# Exploring an antibody interface with ribosomal protein eL38

The starting design was an antibody Fv modelled against human large ribosomal subunit protein eL38. Nothing was measured at the bench: every structure was predicted, and every effect was judged by computation.

Target sequence: MPRKIEEIKDFLLTARRKDAKSVKIKKNKDNVKFKVRCSRYLYTLVITDKEKAEKLKQSLPPGLAVKELK

Starting design: VH: EVQLVQSGAEVKKPGESLKISCKGSGYGFIYSWIAWVRQMPGKGLEWMGMILIKYSITRYSPSFQGQVTISADKSITTAYLQWSSLKASDTAMYYCARDNSRTNVADAYWGQGTLVTVSS VL: DIVMTQTPLSSPVTLGQPASISCRSSQSLLASDGNNWLSWLQQRPGQPPRLLIYKASNRASGVPDRFSGSGAGTDFTLKISRVEAEDVGVYYCMQDLGGSVTFGGGTKVEIK

Computed backbone of the complex, before any changes:
Amino acid sequence: MPRKIEEIKDFLLTARRKDAKSVKIKKNKDNVKFKVRCSRYLYTLVITDKEKAEKLKQSLPPGLAVKELK
Amino acid sequence: EVQLVQSGAEVKKPGESLKISCKGSGYGFIYSWIAWVRQMPGKGLEWMGMILIKYSITRYSPSFQGQVTISADKSITTAYLQWSSLKASDTAMYYCARDNSRTNVADAYWGQGTLVTVSS
Amino acid sequence: DIVMTQTPLSSPVTLGQPASISCRSSQSLLASDGNNWLSWLQQRPGQPPRLLIYKASNRASGVPDRFSGSGAGTDFTLKISRVEAEDVGVYYCMQDLGGSVTFGGGTKVEIK
């Protein structure tokens, strides 16, 4: 069941969970979506500011697989 | 080059409060995790916790949860480690370190250390 | 927490001879990105630690090529091919995968 995350802080905390498996990043026309797959849920953050989205990539945890989608 | 500059040595008595600092330079500092590491005299390294300054996200080692406060001031690119009431067992060298691992940069930077001596 | 066990605790070495330090983790350090997230640090006497090796086998900037890291999963090795006087100090393995950072207990390298 997908879960929406409203805040960048909460997304980063979710991505640092022991059960976080990967992050997928999709750039859409009007936003950028970051999706972190955990054991039970897929958590989604939507960012409309492109600069904030680029900075978020720098803050992702070590060891987590990151894939940028087309 | 990124540098981490820590505040100077401290001599304190049990029960006193203390706040020590770690100031970063260089671009991107506030987007990196900054760790605090304790080294008791003659002992190894112990991770105390870390902060991501931009978003004020802190993580604490279970051993240090509730014992110290990690905070930051992003406007001056500075992380802090503080005690509300020092104990003699807090006598140690305290390091801050910047984690660059996410960016695949070959560097991890350590501050020069802050010696804290707590004696009655 | 991931427990990091280093051996030996002390490694006295004749100048110019090799040294080998082992680190074993209680859980695999192979991450979902395909890398082994294991670092080696050097702490010379009276100095802060510095990074030697990251992602198990990559030398950090400015680290001489006599230092090499190897291993995967739970077993890792740091080798110094020819120990020099400046290599005296304590070496630590470190991991940052389980949401907490942990260090090995340290290995003291000294000239005998």

Numbering is sequential along each chain. H: and L: mark the binder's heavy and light chains, and unprefixed residues belong to the target.

The heavy chain lay across the target's helices. In CDR-H2, H:Tyr55 and H:Ile57 covered Ile8, Lys9, Leu12 and Leu13, while H:Leu52 met Ser59. H:Tyr31 rested on Lys55, and H:Trp33 on Arg16, which also lay near the like-charged H:Arg59. From CDR-H3, H:Arg102 hydrogen-bonded to the backbone of Pro61 and Leu64, in a loop that the light chain contacted around Pro62 and Gly63.

## Round 1

L:p.Asp96Glu lengthened an acidic CDR-L3 side chain that rested against Pro62. What it produced was slightly tighter predicted binding, and the variant became the working design.

L:Glu96 still lay against Pro62. The extra methylene may have eased the fit, although the contacts showed no clear cause.

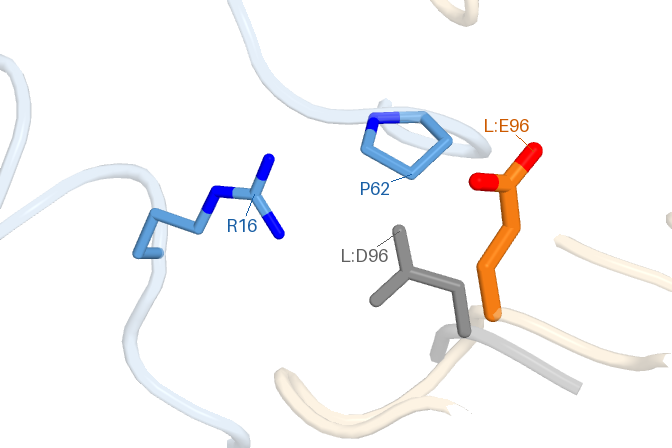
L:p.Asp96Glu, with the old side chain in gray, the new one in orange, and target Arg16 and Pro62 in blue. These views use one predicted model apiece and draw its polar contacts as dashes; the text counts only contacts that most of the models share.

## Round 2

H:p.Asn104Arg replaced a CDR-H3 residue that had no lasting contact with the target. With it in place, the binder roughly matched the working design in predicted binding, and the replacement was set aside.

The arginine found no stable partner either. Elsewhere, H:Tyr27 engaged Glu51 and Lys55, while H:Trp33 lost a hydrogen bond to the Ser59 backbone, so gains and losses may have cancelled.

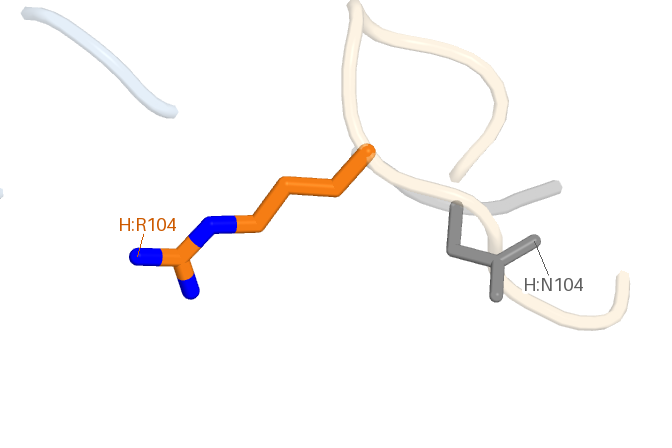
H:p.Asn104Arg, with no target residue near enough to draw.

## Round 3

This round combined H:p.Ile57Val, H:p.Asp107Leu and L:p.Gly98Gln. H:Ile57 had covered Lys9, Leu12 and Leu13, H:Asp107 had no regular partner, and L:Gly98 grazed Lys18. Built from the working design, the variant was the weaker predicted binder and was dropped.

It adopted a different pose, with H:Val57 missing Leu12 and L:Gln98 lying against Arg17. Shortening the isoleucine plausibly cost hydrophobic coverage, but its effect was not isolated.

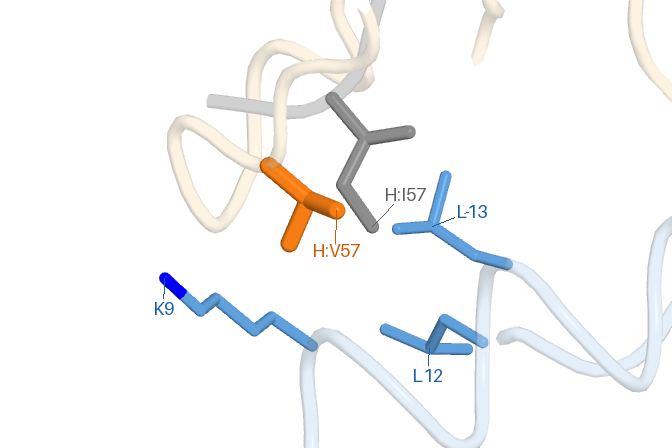
H:p.Ile57Val beside target Lys9, Leu12 and Leu13.

## Round 4

H:p.Tyr55Gln and H:p.Ile57Tyr altered the residues covering Ile8, Lys9, Leu12 and Leu13, while L:p.Ala31Lys altered a neighbour of Gly63. For this variant, predicted binding deteriorated sharply, and the working design stood.

No reliable pose emerged, so new contacts could not be read. A polar glutamine and a bulkier ring may have suited the largely hydrophobic helix face poorly, though the lysine could also have contributed.

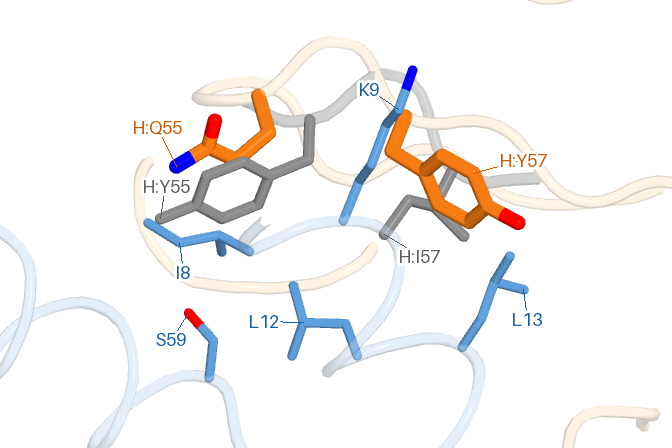
H:p.Ile57Tyr and H:p.Tyr55Gln with target Ile8, Lys9, Leu12, Leu13 and Ser59.

## Round 5

The replacements were H:p.Tyr31Thr, H:p.Tyr55Trp and H:p.Thr103Asn. H:Tyr31 had leaned on Lys55 and made a backbone hydrogen bond to Ser59, H:Tyr55 had covered Ile8 and Leu12, and H:Thr103 had no persistent contact. What the set produced was weaker predicted binding, so it was discarded.

H:Thr31 kept the backbone bond but lost the Lys55 packing. H:Trp55 held the old contacts and added Lys55 and Ser59, while H:Lys54 came close to Lys55. Losing a ring from that lysine's aliphatic stem and bringing a like charge nearby may have outweighed the additions.

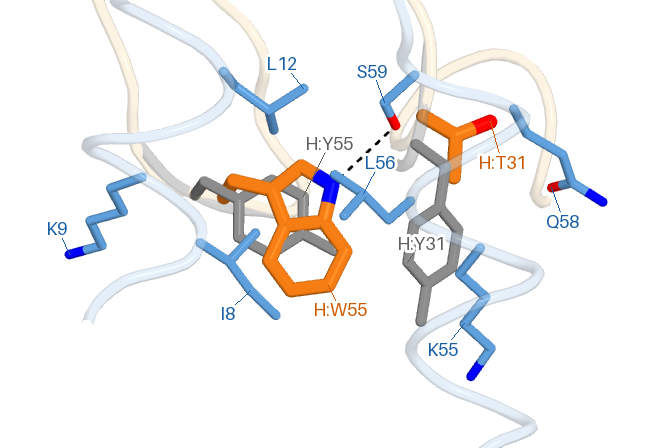
H:p.Tyr55Trp and H:p.Tyr31Thr among target residues including Ile8, Leu12, Lys55 and Ser59.

## Round 6

H:p.Tyr31Gln, L:p.Trp37Ser and L:p.Gly98Glu came together. The tyrosine had contacted Lys55 and Ser59, the tryptophan had covered Pro62 and Gly63, and the glycine had brushed Lys18. With these in place, the binder was predicted to fall far short of the working design, and none was kept.

Its placement was too uncertain to interpret. Removing aromatic surfaces from both the helix and the loop contacts was one plausible cause.

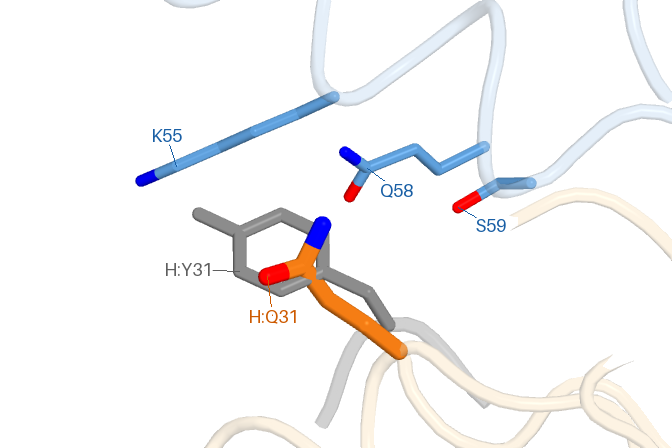
H:p.Tyr31Gln near target Lys55, Gln58 and Ser59.

## Round 7

H:p.Asn104Arg and H:p.Asp107Leu were paired in CDR-H3, where neither original residue touched the target consistently. The variant, built from the working design, was by far the stronger predicted binder and took its place.

The pose shifted. H:Arg104 hydrogen-bonded to the backbone of Pro61 and Leu64 and lay along Val66, fitting arginine's ability to donate to exposed carbonyls. H:Trp33 gained Pro61 and Pro62, and H:Leu52 gained Leu12, while L:Ala31 and L:Ser32 gave up contacts.

H:Leu107 still had no stable target partner. Since the arginine alone had been neutral, the leucine probably acted indirectly, perhaps by reshaping CDR-H3. It had also been in the weaker-ranked round 3 variant, so its benefit may have depended on context.

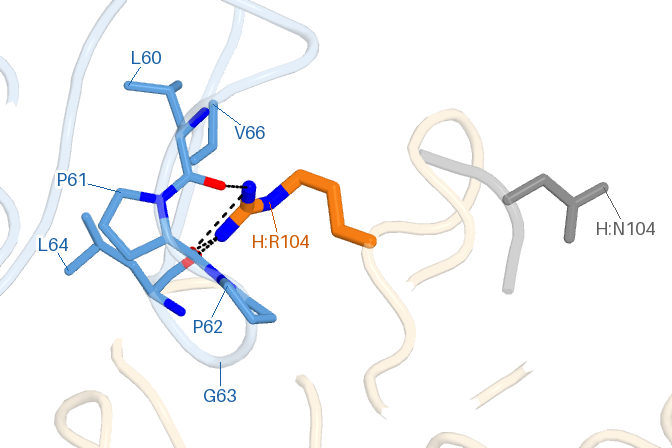
H:p.Asn104Arg with target Leu60 through Leu64 and Val66, the old binder overlaid on the new pose.

## Round 8

H:p.Thr58Met changed a residue that skimmed Arg16, and L:p.Asp33Leu changed one resting on Ala65. For this variant, predicted binding persisted essentially unchanged, and neither replacement was retained.

H:Met58 made a backbone hydrogen bond to Arg16, and L:Leu33 spread across Ala65, Val66 and Lys67. However, H:Arg104 left Pro61, Leu64 and Val66 for the Gln58 backbone. The new packing seemed to have been traded for the arginine's hold on the loop.

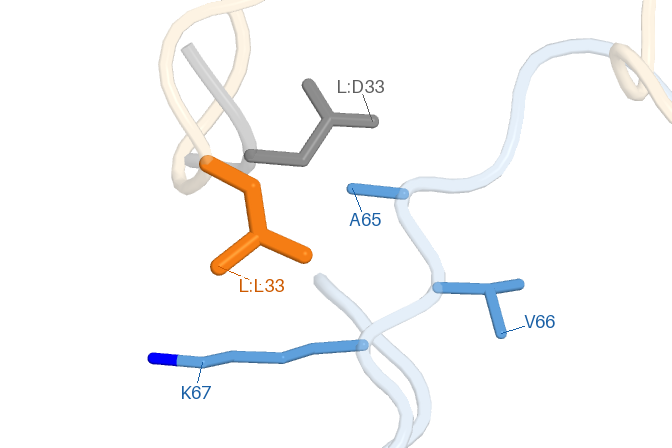
L:p.Asp33Leu beside target Ala65, Val66 and Lys67.

## Round 9

H:p.Tyr27Trp, H:p.Leu52Trp and H:p.Thr58Tyr each enlarged a side chain. H:Leu52 had sat against Leu12 and Ser59, while H:Tyr27 and H:Thr58 only grazed Lys55 and Arg16, respectively. What they produced was much weaker predicted binding, and the working design stayed.

The complex could not be placed with confidence. Tryptophan may have overfilled the leucine's space between the helices, but that remained conjecture.

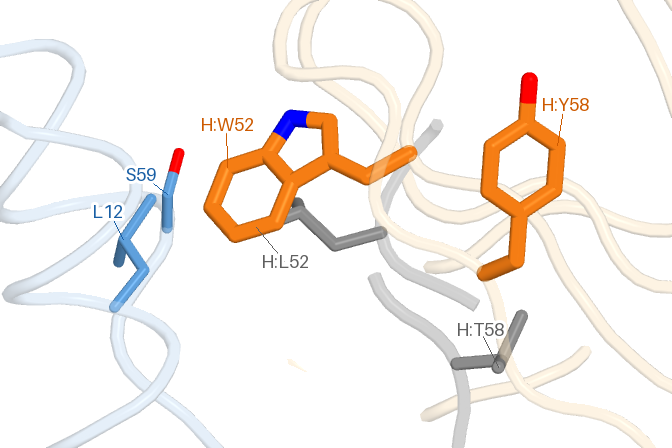
H:p.Leu52Trp and H:p.Thr58Tyr with target Leu12 and Ser59.

## Round 10

This round introduced H:p.Arg104Leu, H:p.Val105Thr and L:p.Glu96Pro. H:Arg104 had engaged Pro61, Leu64 and Val66, H:Val105 had no lasting contact, and L:Glu96 by then lay against Gly63. With these in place, the binder greatly underperformed the working design in the prediction and was dropped.

Neither H:Leu104 nor H:Thr105 held the target, while L:Pro96 met Pro62. The pose shifted, pulling H:Trp33 off the prolines and H:Leu52 off Leu12. Leucine's side chain cannot donate hydrogen bonds, which offered a likely explanation, although the new proline might also have distorted CDR-L3.

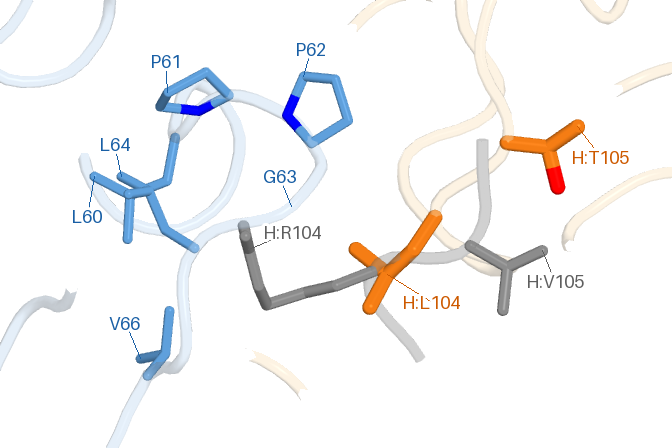
H:p.Arg104Leu and H:p.Val105Thr with target Leu60 through Leu64 and Val66.

## Round 11

H:p.Tyr31Trp changed the ring at Lys55 and Ser59, and L:p.Leu97Thr changed a residue in glancing contact with Gly63. Derived from the working design, this variant was the weaker predicted binder and was not kept.

H:Trp31 reproduced the tyrosine's contacts, and L:Thr97 made no steady ones. CDR-H2 lost contacts with Lys9 and Leu12, suggesting an indirect cost that could not be assigned to either replacement.

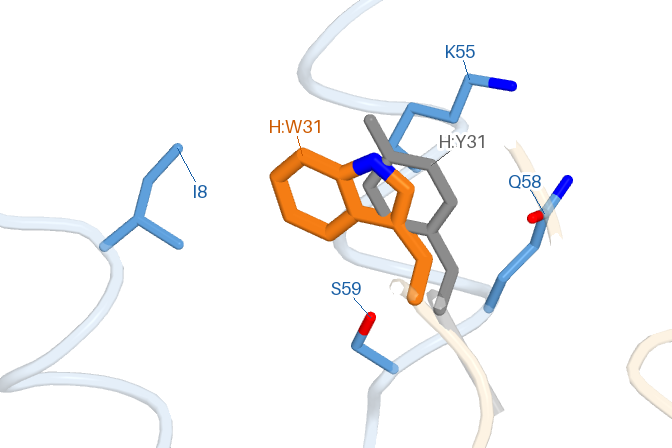
H:p.Tyr31Trp with target Ile8, Lys55, Gln58 and Ser59.

## Round 12

H:p.Tyr27Gln, H:p.Ile57Trp and L:p.Asp33Ile were combined. H:Tyr27 had brushed Lys55, H:Ile57 had covered Lys9, Leu12, Leu13 and Arg16, and L:Asp33 had met Ala65. For this variant, modelled binding deteriorated, so the working design remained.

H:Trp57 kept the same partners, L:Ile33 added Ser22, Val66 and Lys67, and H:Gln27 just reached Glu51. Yet H:Trp33 lost Arg16, H:Leu52 lost Leu12, and H:Tyr55 lost Ile8. The large indole may have pushed its neighbours away from the helix.

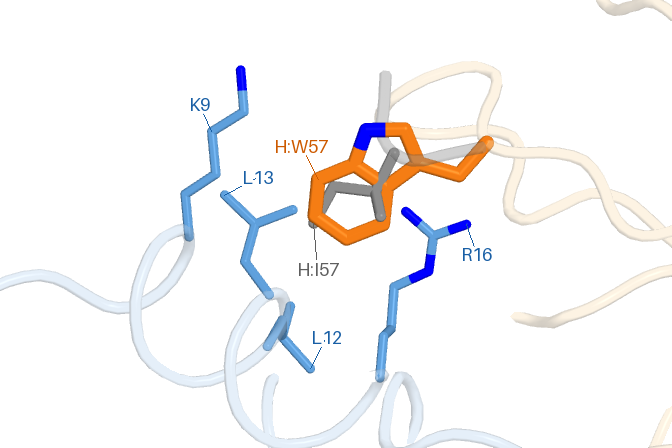
H:p.Ile57Trp beside target Lys9, Leu12, Leu13 and Arg16.

## Round 13

H:p.Arg102Lys replaced an arginine that had held the target loop at the start but no longer made a stable contact. What it produced was practically unaltered predicted binding, and the arginine stayed.

H:Lys102 was likewise unengaged. Keeping the charge at a position outside the interface probably explained the tolerance.

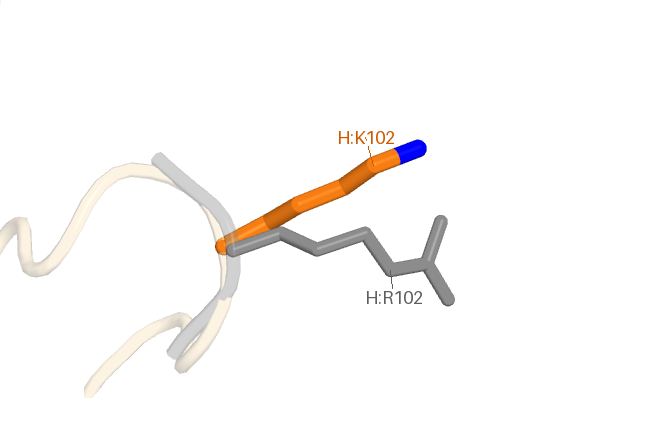
H:p.Arg102Lys, with no target residue within drawing distance.

## Round 14

The replacements were H:p.Ala106Trp, L:p.Asp33Tyr and L:p.Gly98Thr. H:Ala106 had sat against Pro62 and L:Asp33 against Ala65, while L:Gly98 had no regular partner. With these in place, the binder was predicted to trail the working design by a wide margin and was discarded.

No dependable pose was found. Crowding near Pro62 was plausible, as was a loss of glycine's backbone freedom, but the possibilities could not be separated.

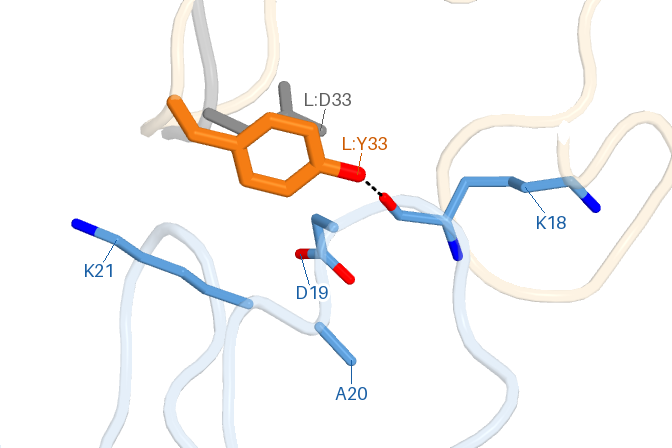
L:p.Asp33Tyr with target Lys18, Asp19, Ala20 and Lys21, the old binder overlaid on the new pose.

## Round 15

H:p.Ile53Leu, H:p.Asp99Ser and H:p.Val105Thr were applied together. H:Asp99 had grazed Pro62, and the others had no persistent contact. Built from the working design, the variant was the stronger predicted binder and was adopted.

H:Ser99 settled against Pro62, H:Thr105 brushed it, and H:Leu53 remained unengaged. L:Gly98 and L:Gly99 gained backbone-to-backbone hydrogen bonds with Gly63 and Pro62, respectively, although losses included the bond from H:Arg104 to Pro61. Exchanging a carboxylate for a small neutral group may have let the loop seat better, but no replacement was tested alone.

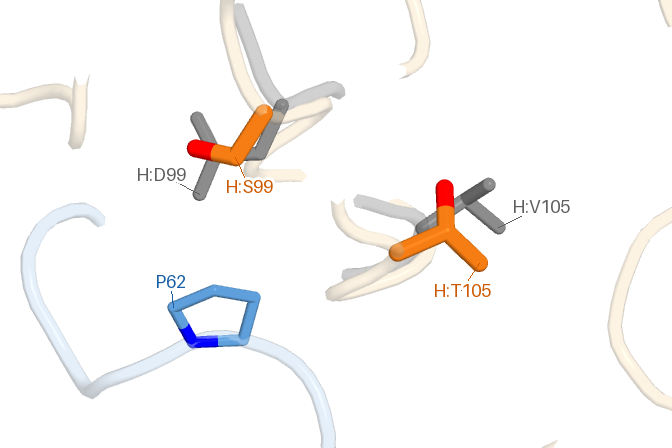
H:p.Asp99Ser and H:p.Val105Thr beside target Pro62.

## The resulting design

The round 15 variant was the best overall, with a confidently modelled interface and far better predicted binding than the start. It carried L:p.Asp96Glu, H:p.Asn104Arg, H:p.Asp107Leu, H:p.Ile53Leu, H:p.Asp99Ser and H:p.Val105Thr.

Final design: VH: EVQLVQSGAEVKKPGESLKISCKGSGYGFIYSWIAWVRQMPGKGLEWMGMILLKYSITRYSPSFQGQVTISADKSITTAYLQWSSLKASDTAMYYCARSNSRTRTALAYWGQGTLVTVSS VL: DIVMTQTPLSSPVTLGQPASISCRSSQSLLASDGNNWLSWLQQRPGQPPRLLIYKASNRASGVPDRFSGSGAGTDFTLKISRVEAEDVGVYYCMQELGGSVTFGGGTKVEIK

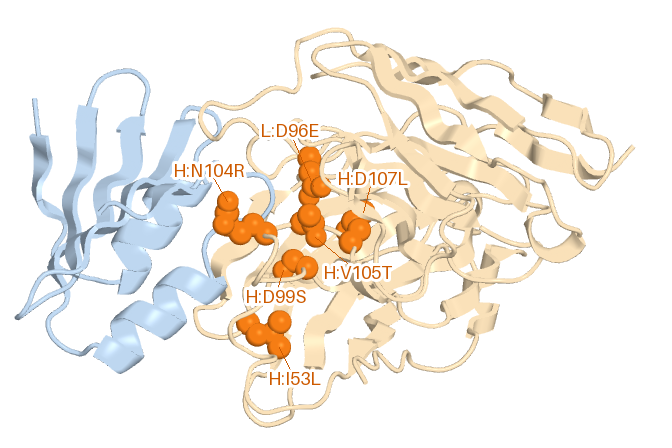
The whole final complex, with the target in pale blue, the binder in pale orange, and side chains differing from the start as orange spheres.

## What the predictions favored

On the helix face around Ile8, Leu12 and Leu13, the predictions favored closely fitted hydrophobic groups: aliphatic H:Leu52 and H:Ile57 beside aromatic H:Tyr55. At Lys55 and Ser59 they favored H:Tyr31. Every variant altering these positions fared worse, though always with other replacements present.

The loop from Pro61 to Leu64 was best served by packing and backbone hydrogen bonds. H:Arg104, accompanied by H:Leu107, supplied a long donor that reached the Leu64 backbone and lay along Val66. H:Trp33, H:Met50 and the small H:Ser99 and H:Ala106 surrounded Pro62, L:Trp37 covered Gly63, and L:Gly98 and L:Gly99 paired with the loop's backbone.

The predictions argued against combinations that stripped away interface aromatics, removed the engaged arginine, or put bulky rings at H:52, H:57 or H:106. Extra packing from L:33 came with no net gain in variants that lost established contacts, so the favored designs were those that held the helices and the loop together.